# Side-chain swaps in a minibinder against a pyridoxamine 5'-phosphate oxidase-like protein

The surface covered by the binder was formed mostly by β-strands of the target, a pyridoxamine 5'-phosphate oxidase-like protein from Georgenia. Glycines and alanines lay there among larger aromatic and aliphatic side chains, with charged groups nearby. The 63-residue minibinder met this surface with its second and third helices.

Target sequence: MRADQLEELSRDECLRLLREGAVGWVAFPDDDGGAALVPVNYVLHRDELVVTTAYGSKLAAAAQDRVMSFGIGEFDVRARSGWSVVVHGSSRLVGDDLVNPDLPPIDSWAVRGSGVRIAIELGRVSGRRVSADSPAGDSEI

Starting binder sequence: MVEEEVRRAIERILAETGDPEAVVELMLEGLEYLQERLGISSREAAERLTRIFEEVAEARRRR

Predicted complex (target, then binder):
């Protein structure tokens, strides 16, 4: 029965957290009316998310100017606090062989090198911070 | 069981809506839930969640 403190984050705060990111997913419509979900590694580059995944061919097939949903979050178990950011934006393929010189390397848990790269525009960005509840539950001044 | 609760939640959201944004939000909730309940790292929680999702999605395709 405790009241958790949820704080809506500004776009700038979300972008800062995206640069710290660890684990995240991309979801998009599946052909059978459900949703597909793939884990991704990413970088924030020039106001776009550039992502890679071991599931590159499925993601590449979906990234035909379609809107995708990206989510990333981190939770500190000891502090009982964390944050999450969701991005909803149009997607496109980014070619390896024609890579813009400004595109940074992607550090990845998954397949490296010849992996598919997708850019997701930062269309709608929302974020929340969860903080450990105070015992009294007050947050007013 | 913690894993079974997560599996049922994924089954429900895929059966009810399949909305990609809702799926992402559920995974983020699961990430927090697993880390809190099991005391595991974000990476380990994400790997478990991804595996559970794949199992549910595979089972749905076989029906």
């Amino acid at each position: 029965m405790r009241a958790d403190q949820l704080e809506e984050l500004s776009r700038d705060e979300c972008l800062r957290l995206l640069r710290e990111g660890a684990v995240g997913w991309v979801a998009f419509p599946d052909d059978d009316g459900g949703a597909a979900l793939v884990p991704v590694n990413y970088v924030l580059h020039r106001d776009e998310l550039v992502v890679t995944t071991a599931y590159g061919s499925k993601l590449a097939a979906a990234a035909q100017d379609r809107v995708m949903s990206f989510g990333i979050g981190e939770f500190d178990v000891r502090a009982r606090s964390g944050w999450s950011v969701v991005v909803h934006g149009s997607s496109r393929l980014v070619g390896d062989d024609l890579v813009n010189p400004d595109l940074p390397p992607i550090d990845s848990w998954a397949v490296r090198g010849s992996g598919v790269r997708i850019a997701i525009e930062l269309g709608r960005v929302s974020g929340r911070r969860v903080s450990a509840d105070s015992p009294a539950g007050d947050s007013e001044i | 069981m913690v894993e079974e609760e997560v599996r049922r939640a994924i089954e429900r959201i895929l059966a009810e809506t399949g909305d990609p944004e809702a799926v992402v939000e559920l995974m983020l909730e699961g990430l927090e839930y697993l880390q809190e309940r099991l005391g595991i790292s974000s990476r380990e929680a994400a790997e478990r969640l991804t595996r559970i999702f794949e199992e549910v999605a595979e089972a749905r395709r076989r029906r």

Binder helix 2 lay across target W25, A27, L37 and the strand running from S69 to F75, while helix 3 reached target V23, W25, P39 and Y55. All structures, and every verdict on whether a swap strengthened, weakened or maintained binding, came from computation rather than measurement. Each mutant was made from the best design so far and compared with it.

## 1. Mutant V23I+E32F+R48L

The V23I+E32F+R48L variant was predicted to engage the target far less strongly than the starting design did. Binder V23 had rested against target A35 and L37, and binder E32 against target F75, whereas R48 had no lasting partner. The mutant could not be placed reliably, leaving the responsible swap unidentified.

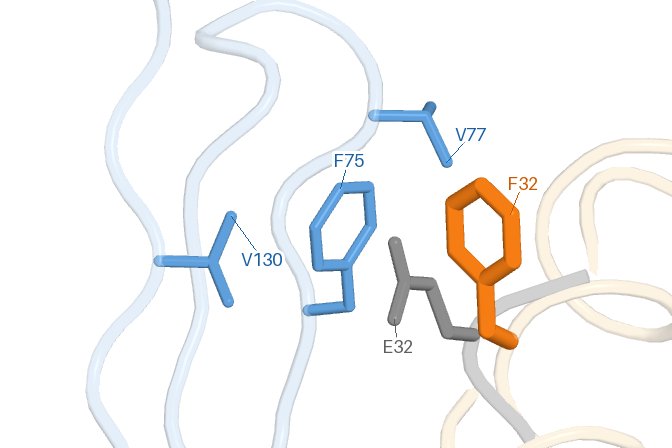
E32F is shown near target F75, V77 and V130, with the old side chain gray, the new one orange and target residues blue. In every panel, a dashed line is a polar contact in that particular model; the text goes by what most predictions agree on, which may be fewer bonds.

## 2. Mutant E25N+M27D+E32M

For E25N+M27D+E32M, the prediction was a large setback, with no dependable binding position. Binder E25 had lacked a steady contact, but M27 had lain against target W25 and L37, and E32 against target F75. Burying a charged aspartate among hydrophobic groups was a plausible cost, though it was not tested alone.

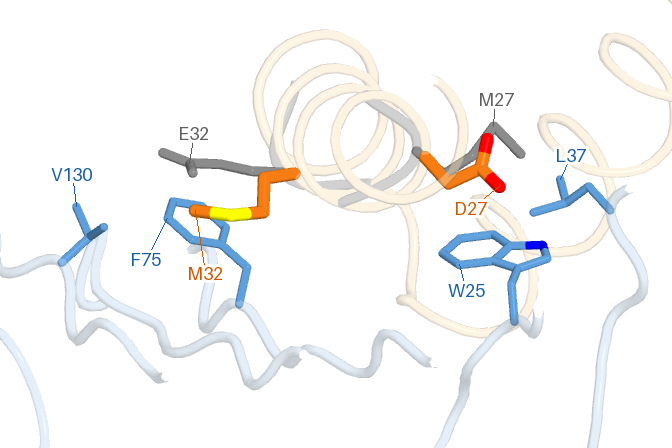
M27D and E32M are overlaid on the earlier pose beside target W25, L37 and F75.

## 3. Mutant E25F+R43K

E25F+R43K probably impaired binding, by a wide computed margin. Binder E25 had held no regular partner, and R43 had only grazed target V23 and W109. These contacts did not explain why the mutant lacked a convincing placement, and the starting design was retained.

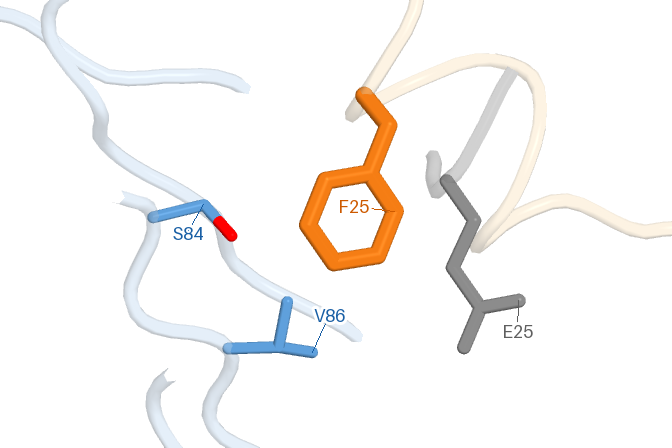
E25F is shown with target S84 and V86.

## 4. Mutant V24I+S42N

The V24I+S42N variant was predicted to engage the target more strongly than the starting design did. On binder helix 2, V24 had touched target A27 and S69; isoleucine kept both and also reached W25, V26, F70, G71 and V86. Its extra carbon apparently filled space above the small side chains of these strands.

On helix 3, binder S42 had hydrogen-bonded to target E74. Asparagine preserved that bond and added others to the backbone of target G73 and F75, as suits an amide that can both donate and accept. Binder F53 also gained contact with target A36. Either swap could have supplied the benefit, and both were carried forward.

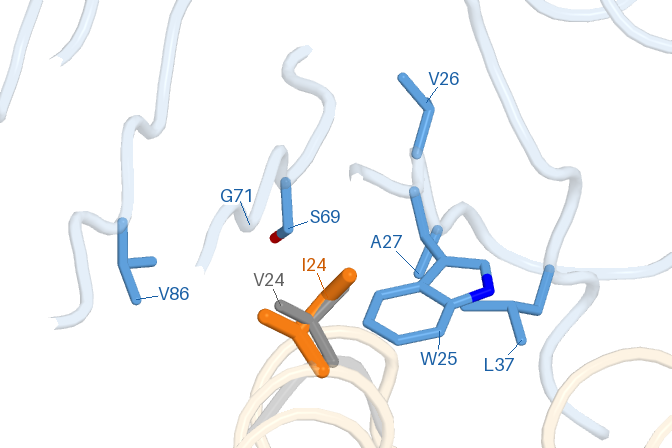
V24I is shown among target W25, A27, S69, G71 and V86.

## 5. Mutant L31F+E54D

L31F+E54D amounted to a severe modelled setback, without a trustworthy complex. Binder L31 had fitted among target V23, W25, G73 and F75, while binder E54 had hydrogen-bonded to target Y55. A rigid ring may have crowded the first site, or the shorter aspartate may have fallen short of the second.

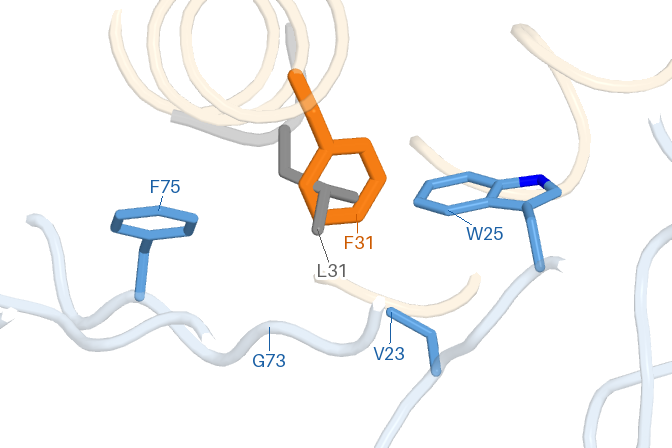
L31F is overlaid on the earlier pose among target V23, W25, G73 and F75.

## 6. Mutant N42E+E54D

N42E+E54D was expected to weaken binding greatly, and its position on the target was unresolved. Unlike binder N42, a charged glutamate side chain cannot donate hydrogen bonds to the target backbone, and it might be repelled by target E74. However, this mutant shared E54D with the previous one, so a lost bond to target Y55 could have explained both.

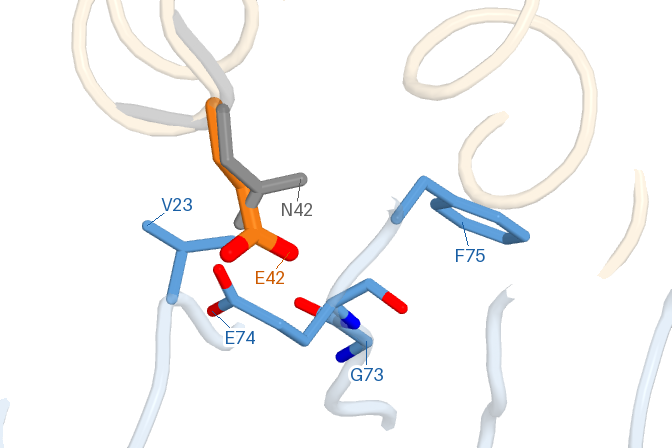
N42E is overlaid on the earlier pose beside target G73, E74 and F75.

## 7. Mutant V23I+R43Q+A46F

The V23I+R43Q+A46F variant engaged the target more strongly, as modelled, than the best design so far did. On helix 3, binder A46 had touched target V23, W25 and W109; phenylalanine lay against V23, G24, W25 and P39, suggesting that a ring covered this nonpolar patch more fully. On helix 2, binder I23 kept the contact with target L37 and regained A35.

Binder Q43 had no lasting partner, and positions 43, 46 and 47 all lost target W109, which therefore seemed dispensable. The contributions were not separated, and all three swaps were carried forward alongside V24I+S42N.

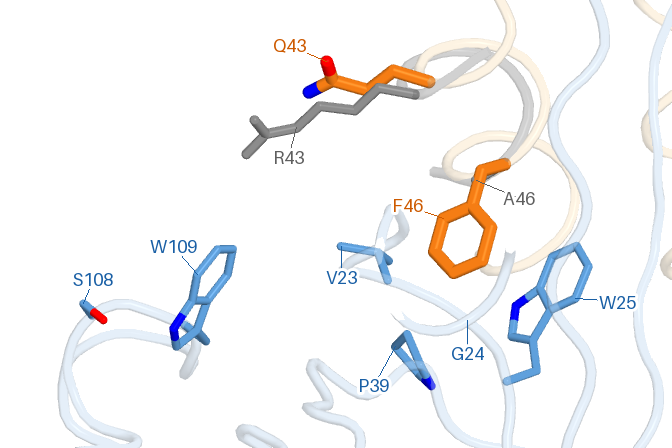
A46F and R43Q are shown with target V23, G24, W25, P39 and W109.

## 8. Mutant I24F+F46M

The computed verdict on I24F+F46M was a major setback, and no reliable arrangement emerged. Binder I24 had sat closely among target W25, A27, G71 and their neighbours, where phenylalanine may have been too bulky. Methionine simultaneously removed the flat binder ring that had covered target W25 and P39.

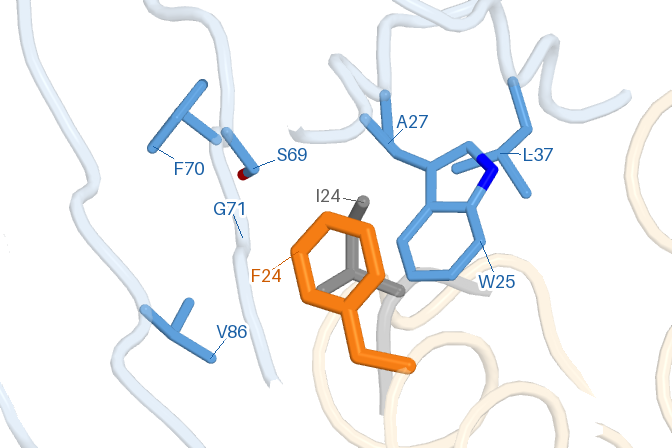
I24F is shown among target W25, A27, S69, G71 and V86.

## 9. Mutant E32F+Q35G+E54N

E32F+Q35G+E54N probably harmed binding, with a steep predicted decline and no settled placement. Binder E32 had leaned on target F75, binder Q35 had brushed target F75 and V77, and binder E54 had bonded to target Y55. Besides any disturbance to these contacts, glycine could have destabilized helix 2.

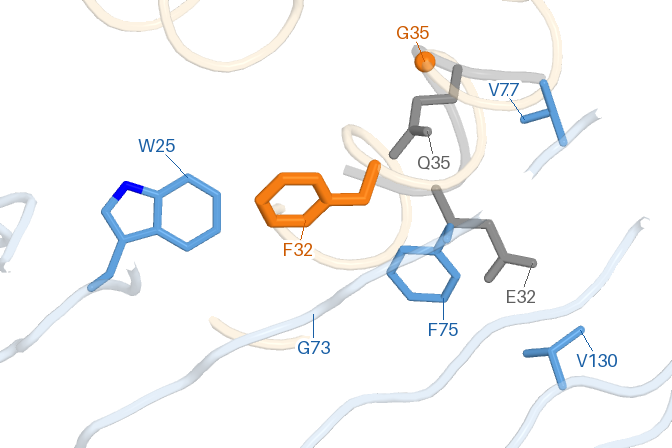
E32F and Q35G are overlaid on the earlier pose near target F75, V77 and V130.

## 10. Mutant E21D+F46Y+R61Q

The E21D+F46Y+R61Q variant was predicted to engage the target less strongly than the best design so far did. Binder D21 kept a hydrogen bond to target H88 and added one to S69, but lost the salt bridge to R124. Binder Y46 retained the ring contacts and bonded to the backbone of target G24, while R61Q removed a like charge near target K58.

Elsewhere, binder E36 gained target V77 and binder L28 lost target G71. The broken salt bridge may have outweighed the apparent gains, although burying the tyrosine hydroxyl could also have been costly. None of the swaps was kept.

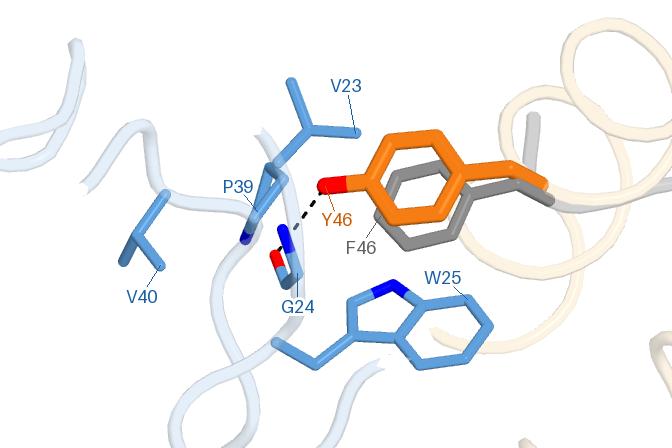
F46Y is shown with target V23, G24, W25 and P39.

## 11. Mutant L28I+Q35D+F53E

L28I+Q35D+F53E was a large predicted setback that left the complex undefined. Binder F53 had covered target A36 and L37, an unpromising environment for a carboxylate. Binder L28 had met target G71, I72 and S84, where a β-branched isoleucine might fit poorly, and aspartate at 35 could have weakened the helix.

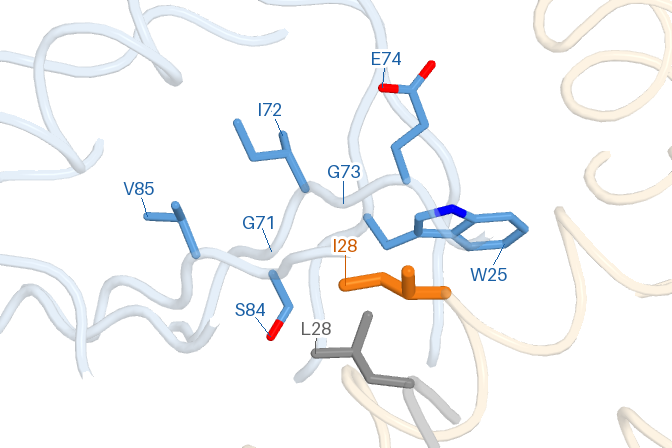
L28I is shown beside target G71, I72 and S84.

## 12. Mutant M27W+Q35L+F46E

M27W+Q35L+F46E was computed to impair binding severely, and no credible docked structure resulted. Binder M27 and F46 had both contacted target W25, whereas Q35 was marginal. Tryptophan may have overfilled position 27, while glutamate at 46 brought charge to a nonpolar patch.

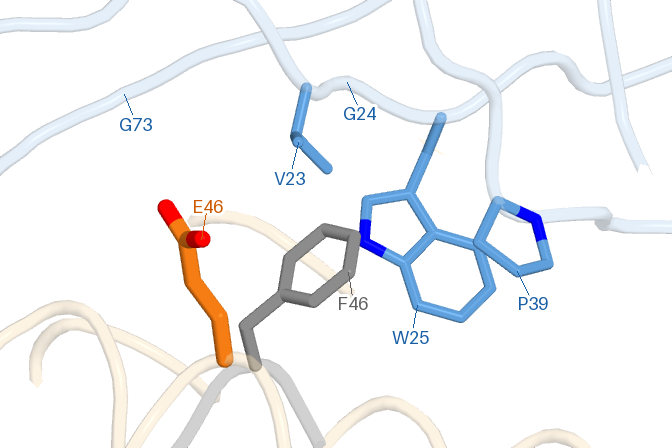
F46E is shown with target V23, G24, W25 and P39.

## 13. Mutant E32F+Q35G

The E32F+Q35G variant was expected to engage the target far more weakly than the best design so far did. It could not be positioned with confidence even though binder E54 was retained. The two helix 2 swaps beside target F75 were thus sufficient for a loss like that of mutant 9.

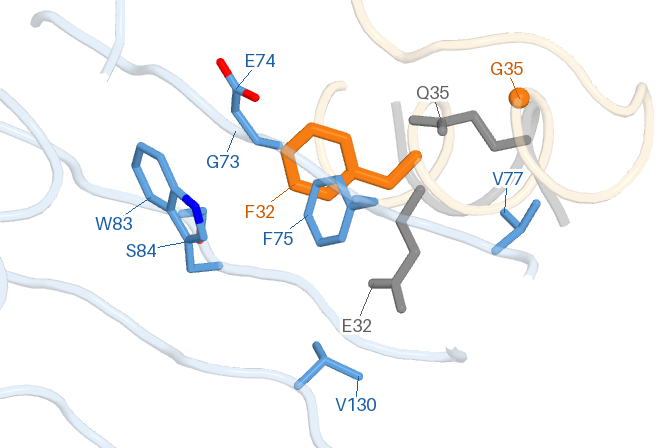
E32F and Q35G are overlaid on the earlier pose near target F75, V77 and W83.

## 14. Mutant E32M+T50Y+F53I

For E32M+T50Y+F53I, modelling indicated a heavy setback and gave no reliable complex. Binder T50 had hydrogen-bonded to target W25 and touched P39, a site probably too tight for tyrosine. The accompanying swaps altered the binder residues facing target F75, A36 and L37, so the cause remained ambiguous.

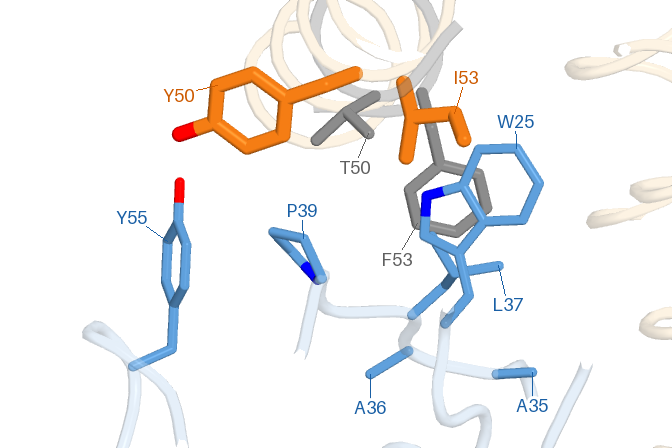
T50Y and F53I are overlaid on the earlier pose beside target W25, A36, L37 and P39.

## 15. Mutant I24R+E36Q+F46T

I24R+E36Q+F46T probably reduced binding, sharply so in the prediction, and its placement was uncertain. Arginine introduced a long, charged side chain where binder I24 had nestled against the target strands, and threonine could hardly span the patch beneath binder F46. Binder E36 had only skimmed target V77 and seemed a less likely cause.

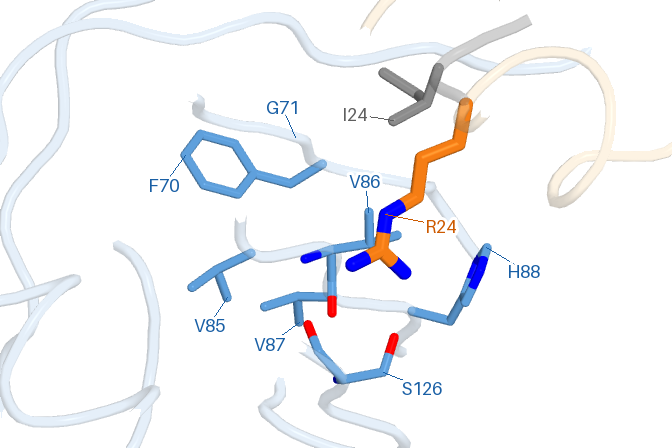
I24R is overlaid on the earlier pose near target F70, G71, V86 and H88.

## 16. Mutant P20Q+Q35W+F53V

The P20Q+Q35W+F53V variant was predicted to hold the target much less strongly than the best design so far did, with no dependable pose. Binder P20 had rested on target A27, F28 and P29, which may have preferred its compact ring to a polar amide. Valine at 53 also offered less surface to target L37, and tryptophan at 35 added bulk near target F75.

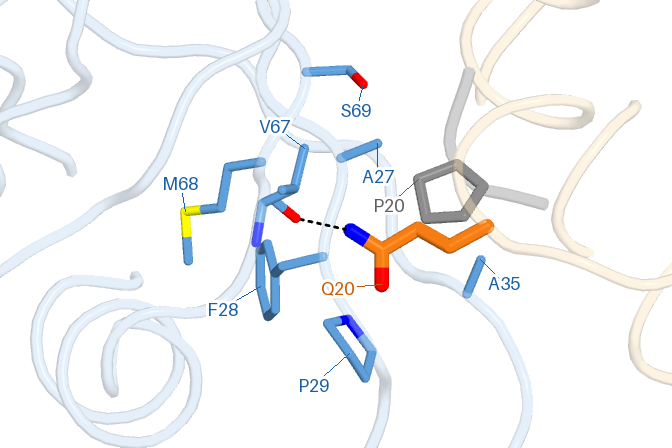
P20Q is shown with target A27, F28 and P29.

## 17. Mutant E32F+I52V

E32F+I52V was a large computed setback, again without a secure placement. Binder I52 had made no steady target contact, which directed suspicion to the replacement of binder E32 beside target F75. Every mutant with phenylalanine or methionine at 32 fared badly, although neither swap was tested alone and I52V might have loosened the binder's own core.

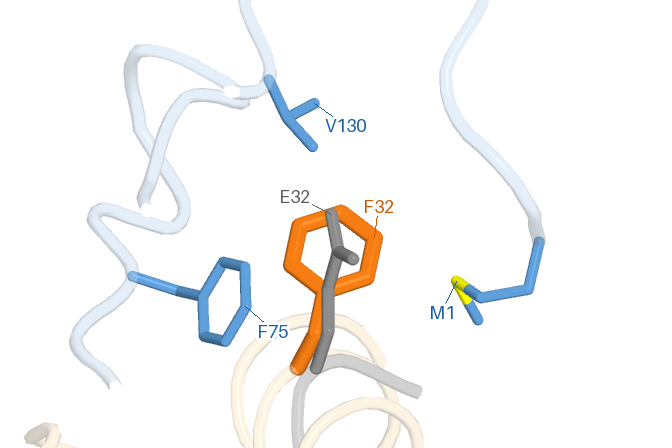
E32F is shown with target M1, F75 and V130.

## The final design and what the target favored

The best design overall was mutant 7, which carried V23I+V24I+S42N+R43Q+A46F and was predicted to bind far better than the start, with a confidently modelled interface.

Final binder sequence: MVEEEVRRAIERILAETGDPEAIIELMLEGLEYLQERLGISNQEAFERLTRIFEEVAEARRRR

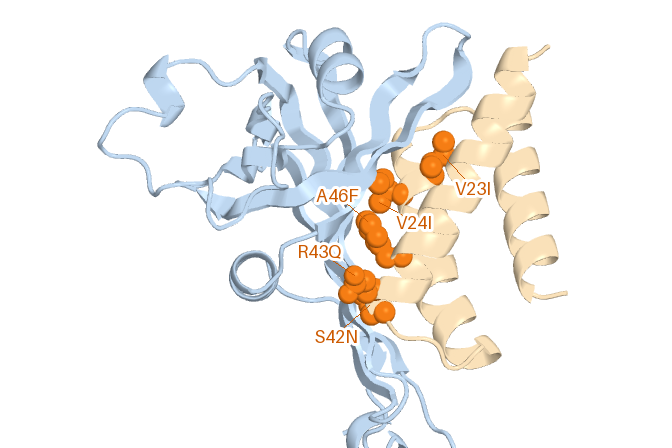
The final complex is shown with the target pale blue, the binder pale orange and side chains that differ from the start as orange spheres.

The predictions favored a closely fitted hydrophobic face over target W25, L37 and the adjoining strands. On binder helix 2, this meant compact P20 and medium-sized nonpolar side chains at I23, I24, M27, L28 and L31. On helix 3, it meant phenylalanine at 46 and 53, with L49 between them.

Around this core, the favored binder offered an amide at 42 to the backbone of target G73 and F75, and a small hydroxyl at 50 to target W25. Binder glutamates at 21, 25, 32 and 54 met target R124, R128, F75 and Y55, respectively. Although the swaps always came in groups, the predictions argued against charge in the hydrophobic face, larger aromatic residues at 24, 27, 31 or 50, shorter side chains at 21 or 54, and hydrophobic replacements for binder E32.